The target is bacterial ferrous iron transport protein A.

Target sequence: MALHRFRRRSRAGSDRKCPPDKPNLTQAQIDRPVLITGIDSTDQEMIDFLFTLGCFAGETITLISILADNYIIHVKGARYSIDTDLAKAILI

Starting nanobody, numbered sequentially along the chain: EVQLVESGGGVVQPGGSLRLSCAASGFTFGKVIMYWYRQAAGIERELIASILRKGRKIYVDSVKGRFTISRDNSENTMYLQMNSLRAEDTGLYYCATSLSPRNPLDLVWGQGTLVTVSS

The predicted pose of the binder on its target:
């Protein structure tokens, strides 16, 4: 288990998943506005929907709170409750 | 000819309930995301609920837990069940969708149905 701090095969150890290559909204600090850098999804419906909310590259988004699988976000003057899949699609 | 026709608005007391309907025609209802917007006096229309083609529902935070969006693709109709109504829910309620494959922000609108919540 515990390992040396300098091991290229494992960083945190245990059965956790590798972190994504690019951060997404699920990793944002609460109450800290961030810029959206892109949308990471192959589902065109999800992309179109997020665009309708104002969730696209260059827009500011703030994670307000997390309750279970609900991410309360603030974007373009409104607060929405989105699920984890939508939150993961929003790159920061 | 594309038509969206809202109905079900009315006057209710705070804490009351209403069910809005949006009858759609002139397009393939099951292939689009459907939206409910509302507009209070002097304010721009705001998106309050969305229902995706496969039934995923997204709400603005202020109505989550009180409003339920639903769709019946066999009847080409979308619904909004509004419970625990508050004075700030007063406004014109519109259904909307995008039929533009290149621009999801190019919405077509119904004429609206008025909801008044007053004591």
């Amino acid at each position: 288990m515990a390992l040396h701090r300098f091991r290229r095969r494992s960083r945190a150890g245990s059965d956790r998943k590798c972190p994504p290559d690019k951060p997404n909204l699920t990793q944002a600090q609460i109450d800290r506005p961030v810029l959206i850098t892109g949308i990471d999804s192959t589902d065109q419906e999800m992309i179109d929907f997020l665009f309708t909310l104002g969730c696209f590259a260059g827009e500011t988004i703030t994670l307000i709170s997390i309750l279970a699988d609900n991410y309360i976000i603030h974007v373009k003057g409104a607060r929405y409750s989105i699920d984890t899949d939508l939150a993961k699609a929003i790159l920061i | 000819e594309v038509q969206l026709v809202e109905s079900g608005g009315g006057v209710v007391q705070p804490g009351g309930s209403l069910r809005l309907s949006c009858a759609a025609s002139g397009f393939t209802f099951g292939k689009v995301i459907m939206y409910w917007y509302r507009q209070a006096a002097g304010i721009e229309r705001e998106l309050i609920a969305s229902i995706l083609r496969k039934g995923r529902k997204i709400y603005v935070d202020s109505v989550k837990g009180r409003f339920t969006i639903s769709r019946d693709n066999s009847e080409n109709t979308m619904y909004l069940q509004m419970n625990s109504l508050r004075a700030e829910d007063t406004g014109l309620y519109y259904c909307a969708t995008s039929l533009s494959p290149r621009n999801p922000l190019d919405l077509v609108w119904g004429q609206g149905t008025l909801v008044t919540v007053s004591s």

All structures and outcomes here are computed rather than measured, with each effect on binding judged from the interface of a predicted complex.

The binder's Ile33, in CDR1, rests against the target's helical residues Glu45 and Phe49. What does Ile33→Leu do?

The swap is predicted to be damaging, so the starting design remains the parent sequence, on which the next step builds. Leucine reaches the same two residues, so the contacts do not explain the loss, though isoleucine's branching near the backbone may fit better.

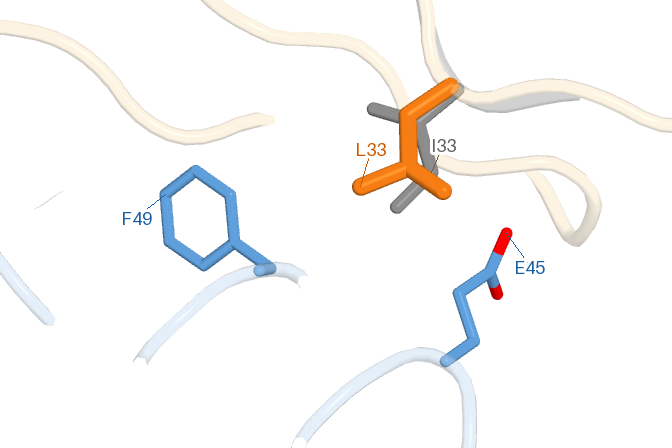
Ile33→Leu beside target Glu45 and Phe49, with the old side chain gray, the new one orange and target residues blue. The close-ups each come from a single predicted structure, whose polar contacts are dashed; the description keeps to bonds found in a majority of the models.

In CDR2, Tyr59 makes a backbone-to-backbone hydrogen bond with target Ser81. How does Tyr59→Met fare?

This step is predicted to be damaging and is dropped. Met59 only grazes Ser81, and the bond is gone. Methionine has the same backbone groups, so the tyrosine ring may help hold them in position.

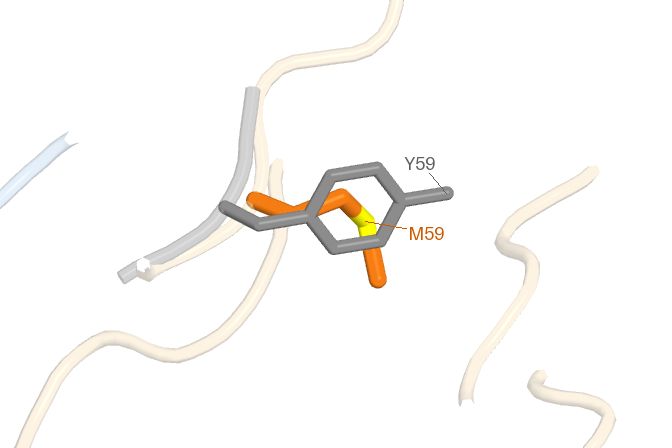
Tyr59→Met, with no target residue near enough to draw.

What if Ile33→Leu, against target Glu45 and Phe49, is combined with Lys54→Arg, at a CDR2 lysine that just brushes Glu45?

The pair is predicted to be damaging, and the parent sequence stands. Leu33 keeps both neighbours, while Arg54 only skims target Asp43 and Glu45. Arginine gains no salt bridge and apparently cannot offset the leucine.

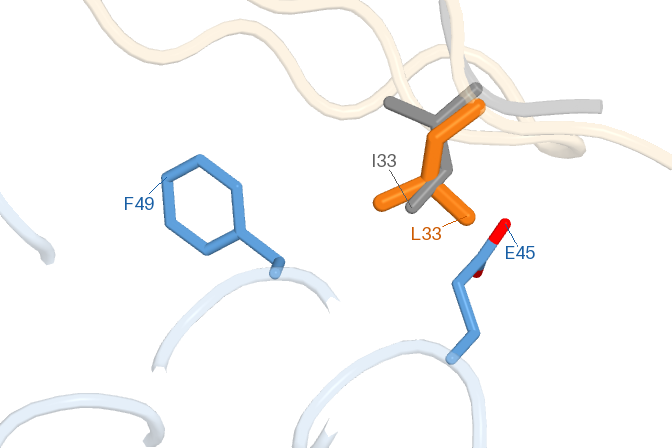
Ile33→Leu with target Glu45 and Phe49.

Tyr35 in CDR1 lies against target Phe49 and Thr52, hydrogen-bonding to the latter, and Leu52 in CDR2 meets target Glu45 and Phe49. What follows from Tyr35→Trp with Leu52→Ile?

Together they are predicted to be severely damaging, and neither is kept. The model finds no reliable placement for the binder. A larger ring and altered branching may crowd Phe49, but the effects cannot be separated.

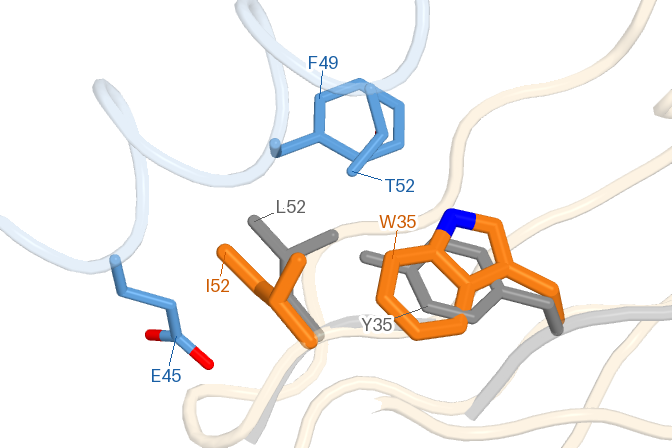
Tyr35→Trp and Leu52→Ile around target Glu45, Phe49 and Thr52.

Suppose Leu52, against target Glu45 and Phe49, changes along with CDR3's Arg102, which has no stable target contact. What comes of Leu52→Phe and Arg102→Asp?

This step is predicted to be advantageous, and both swaps enter the parent sequence. Phe52 keeps leucine's partners and adds target Met46. Elsewhere, binder Ile58 gains contact with target Ile82, while binder Leu105 loses target Phe51. The broad nonpolar ring plausibly covers the helix better. Asp102 makes no lasting contact, but its reversed charge could also contribute.

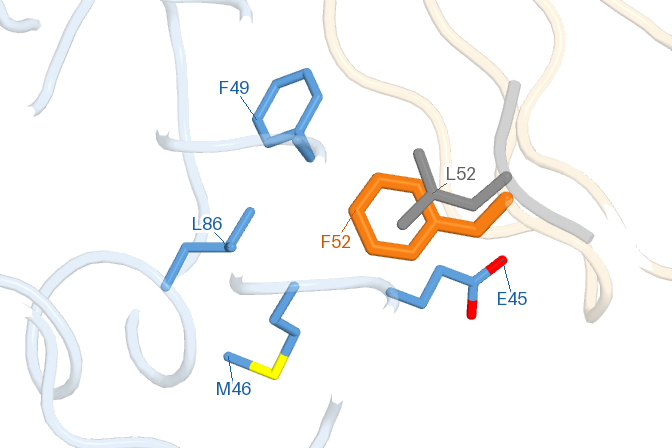
Leu52→Phe among target Glu45, Met46, Phe49 and Leu86.

CDR2's Ser50 sits against target Phe49, and Phe52 now spans target Glu45, Met46 and Phe49. How do Ser50→Trp and Phe52→His perform?

They are predicted to be strongly damaging and are discarded. No dependable complex emerges. Tryptophan may be too bulky for the serine's space, and histidine too polar for the patch under Phe52, though either alone might account for the result.

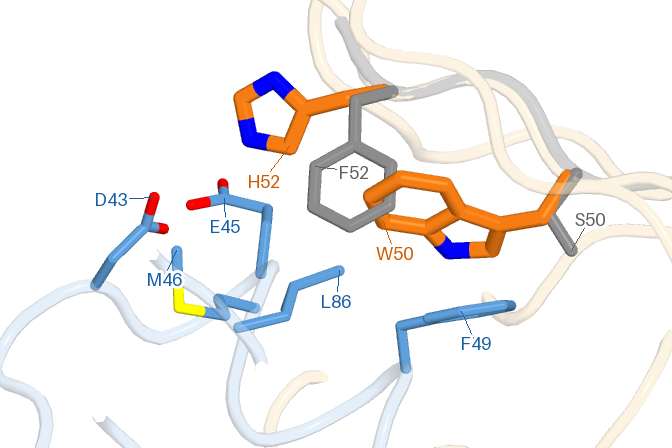
Ser50→Trp and Phe52→His near target Asp43, Glu45, Met46, Phe49 and Leu86.

What about Ser50→Asp, beside target Phe49, together with Pro104→Asp, where CDR3 leans on target Asp48 and Phe51?

The combination is predicted to be highly damaging, leaving the parent sequence unchanged. The binder cannot be placed with confidence. One new carboxylate would face a nonpolar ring and the other the acidic Asp48, so buried charge and repulsion are both plausible causes.

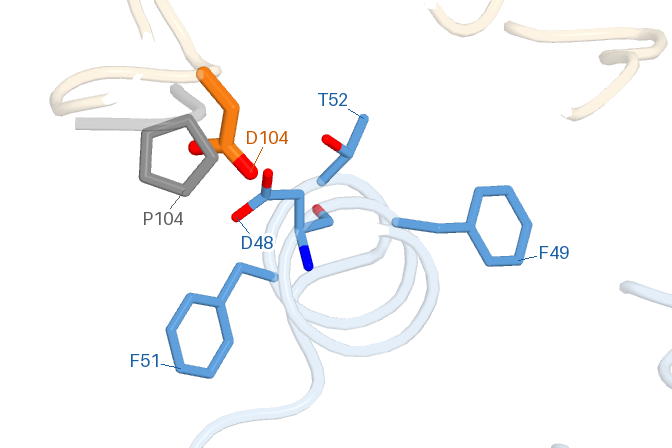
Pro104→Asp with target Asp48, Phe49, Phe51 and Thr52.

Phe52→Tyr adds just a hydroxyl to the ring touching target Glu45, Met46 and Phe49. Does that matter?

The swap is predicted to be severely damaging and is rejected. With no trustworthy bound arrangement, there are no new contacts to inspect. A likely explanation is that the ring's tip occupies a snug, nonpolar spot, where a hydroxyl would lack room or a hydrogen-bond partner.

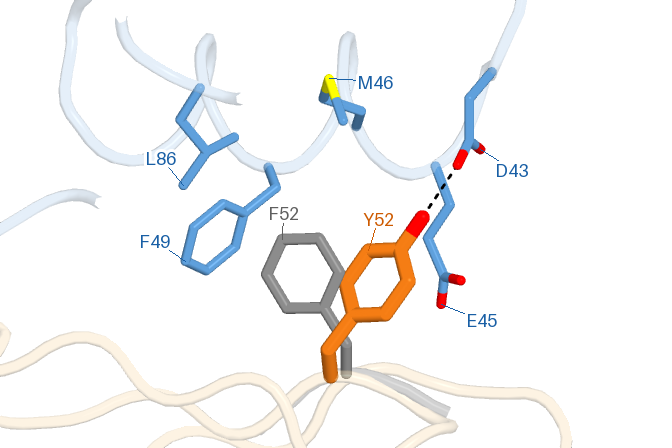
Phe52→Tyr near target Asp43, Glu45, Met46, Phe49 and Leu86.

Phe29 in CDR1 has no consistent target contact, whereas Ile58 in CDR2 touches target Phe49, Ile82 and Leu86. What is the effect of Phe29→Ile with Ile58→Val?

The pair is predicted to be advantageous, and both are carried forward. Val58 retains only Phe49, and binder Pro104 loses target Phe51, so the contacts do not explain the gain. Valine might relieve crowding, or Ile29 might adjust the shape of CDR1.

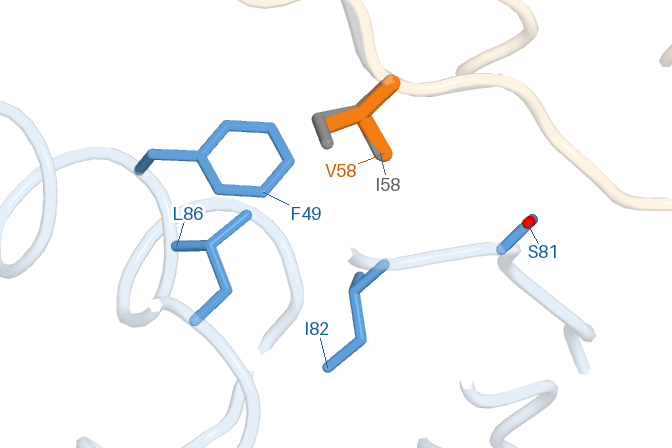
Ile58→Val with target Phe49, Ser81, Ile82 and Leu86.

Thr28, also in CDR1, has no regular partner on the target. What does Thr28→Ala bring?

It is predicted to be tolerated, with essentially no change, and is not adopted. Ala28 likewise finds no partner, which probably explains its small influence. The hydrogen bond from binder Tyr35 to target Thr52 disappears at no evident cost.

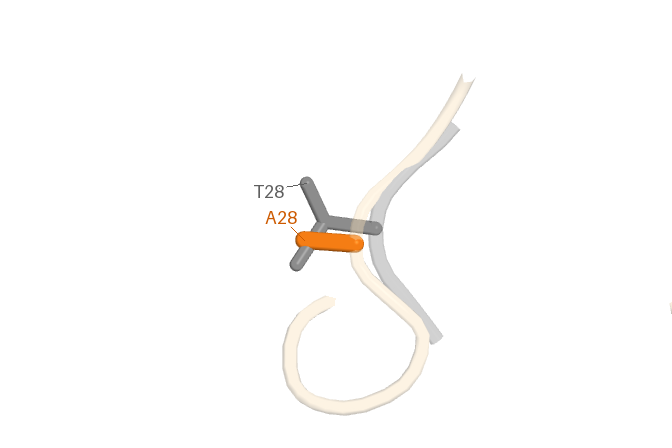
Thr28→Ala, with no target residue close enough to show.

Phe52 covers target Glu45, Met46 and Phe49, while Tyr59 pairs with the backbone of target Ser81. How does the binder respond to Phe52→Tyr plus Tyr59→Lys?

This step is predicted to be very damaging and is set aside. The modelled complex is too uncertain to interpret. Tyr52 caused a similar loss alone in an earlier parent sequence, so little can be concluded about the lysine.

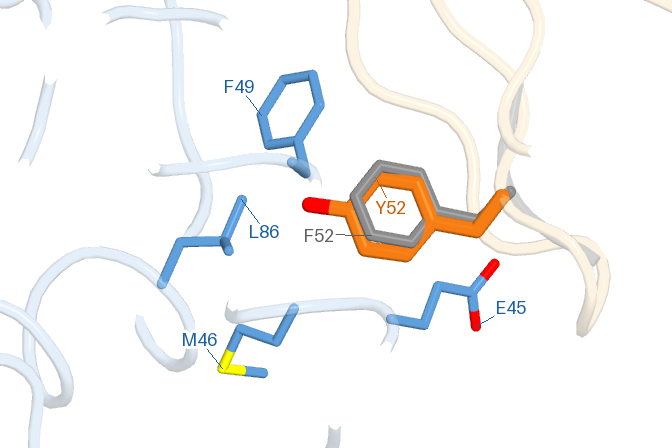
Phe52→Tyr beside target Glu45, Met46, Phe49 and Leu86.

Tyr35 contacts target Phe49 and Thr52 and still hydrogen-bonds to that threonine in the parent sequence. What happens with Tyr35→Leu?

The swap is predicted to be tolerated, leaving the design about level, and tyrosine stays. Leu35 makes only glancing contact with Phe49. However, the binder's framework residue Leu47 now meets Phe49, and its Ile33 gains a backbone hydrogen bond to target Glu45. These adjustments may compensate for the missing ring and hydroxyl.

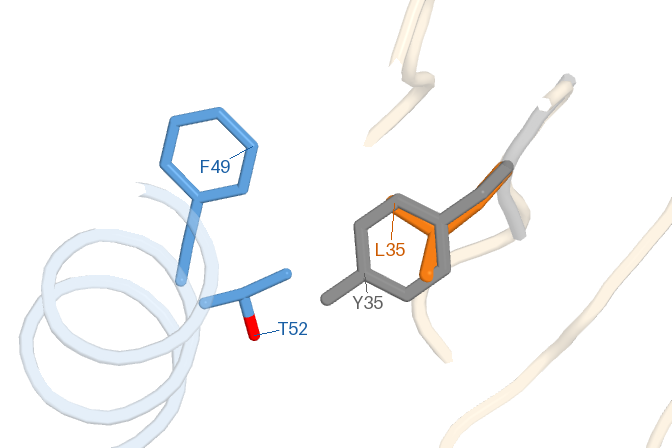
Tyr35→Leu with target Phe49 and Thr52.

Leu107 in CDR3 makes no sustained contact with the target. Where does Leu107→Phe lead?

It is predicted to be advantageous and joins the parent sequence. Phe107 only brushes target Thr52, while binder Leu105 regains target Phe51 and binder Tyr35 loses its hydrogen bond to Thr52. The benefit may be indirect, with the larger ring settling CDR3 against the target's helix.

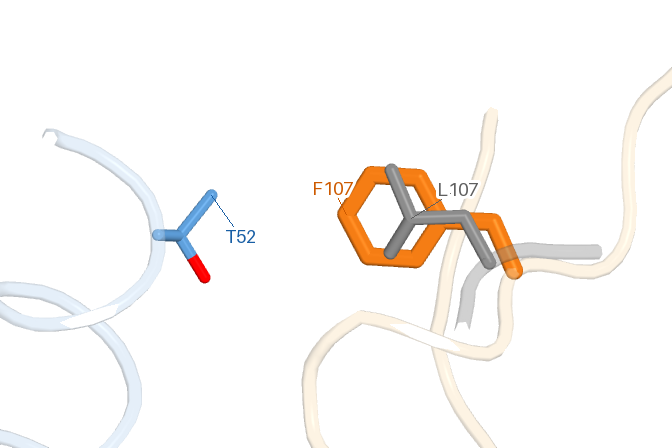
Leu107→Phe next to target Thr52.

Val58 rests on target Phe49. How does Val58→His compare?

Histidine is predicted to be strongly damaging, so valine remains. His58 touches both Phe49 and target Leu86, but binder Arg56 no longer lies snugly against target Asp83. A polar ring probably suits this nonpolar site less well than valine or isoleucine does, and it may disturb the nearby arginine.

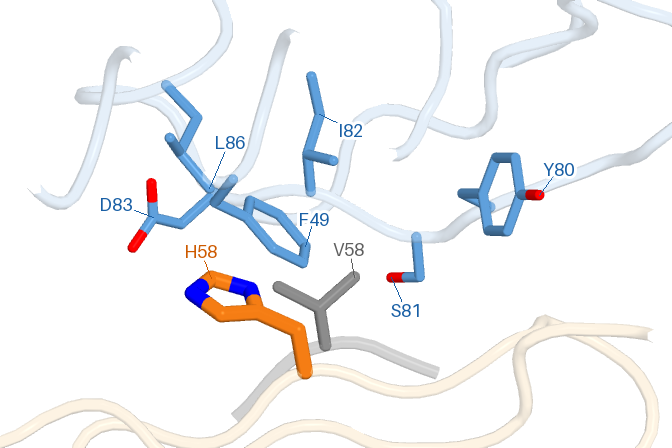
Val58→His among target Phe49, Tyr80, Ser81, Ile82, Asp83 and Leu86.

Arg56 in CDR2 forms salt bridges with target Asp83 and Asp85 and lies along Asp83 and Leu86. What results from Arg56→Leu together with Phe52→Glu, at the ring covering target Glu45, Met46 and Phe49?

The two are predicted to be severely damaging and are not retained. No convincing binding mode appears. Leucine cannot form the salt bridges, and glutamate would bring negative charge to a nonpolar patch beside Glu45, so either swap could be responsible.

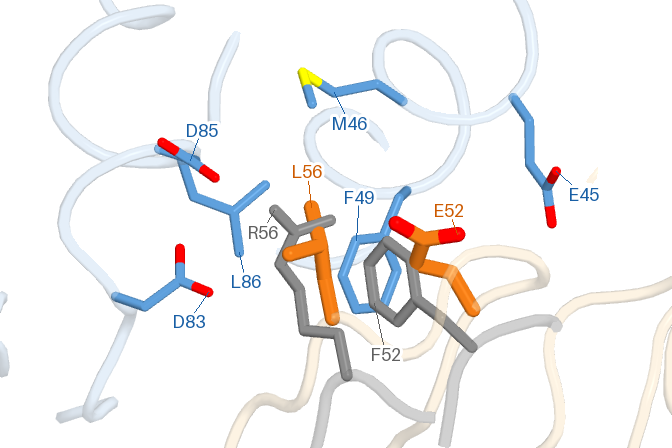
Arg56→Leu and Phe52→Glu with target Glu45, Met46, Phe49, Asp83, Asp85 and Leu86.

In the current parent sequence, Ser50 is only lightly in touch with target Phe49. What does Ser50→Arg do?

This step is predicted to be highly damaging, and serine is kept. Arg50 forms salt bridges with target Asp83 and Asp85 and meets Leu86, but the binder sits differently on the target. The long, charged side chain probably cannot fit the original arrangement, and its new contacts appear not to repay the move.

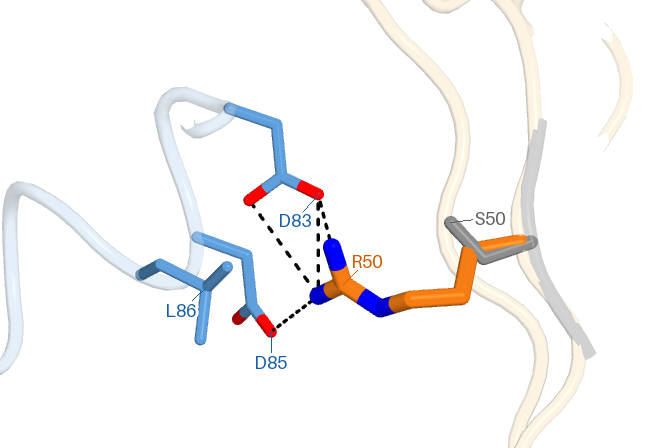
Ser50→Arg with target Asp83, Asp85 and Leu86, the old binder overlaid on the new pose.

The best design carries Phe29→Ile, Leu52→Phe, Ile58→Val, Arg102→Asp and Leu107→Phe. Together these are predicted to be strongly advantageous over the start, and the interface is modelled with confidence.

Final sequence: EVQLVESGGGVVQPGGSLRLSCAASGFTIGKVIMYWYRQAAGIERELIASIFRKGRKVYVDSVKGRFTISRDNSENTMYLQMNSLRAEDTGLYYCATSLSPDNPLDFVWGQGTLVTVSS

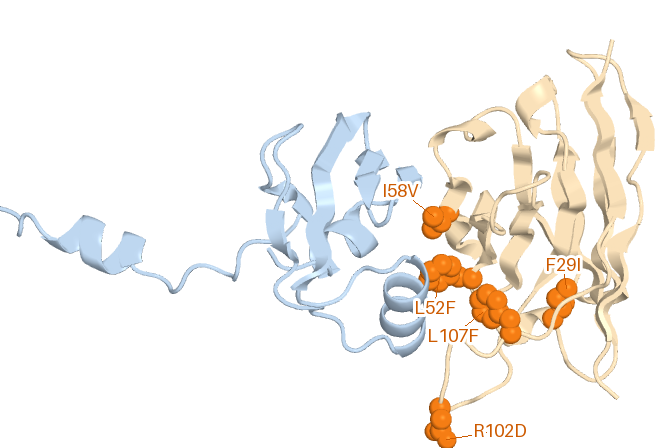
The whole final complex, with the target pale blue, the binder pale orange and side chains that differ from the start as orange spheres.

The predictions favor a binder that covers the target's helix around Phe49 with closely fitted, largely nonpolar side chains. On the binder, that means isoleucine rather than leucine at 33, phenylalanine at 52 and a compact aliphatic residue at 58, although Phe52 and Val58 each arrived with a second swap. Position 50 appears to need a small, uncharged residue, while 35 accepts tyrosine or leucine. In CDR3, Pro104 and Leu105 extend the coverage to target Asp48, Phe51 and Thr52, and phenylalanine is favored nearby at 107.

Polar contacts surround this patch in the model. Binder Arg53 pairs with target Glu45, and binder Arg56 with target Asp83 and Asp85, which suggests keeping both positive charges. Binder Tyr59 and Asp61 bond to the backbone of the target strand at Ser81 and Arg79, supported by framework residues Leu47, Val60 and Lys64.

The predictions argue against tyrosine at 52, histidine at 58, methionine at 59 and arginine at 50. Less directly, the paired swaps warn against tryptophan at 35 or 50 and acidic residues at 50, 52 or 104. At this site, the fit of a side chain appears to matter more than how many target residues it reaches.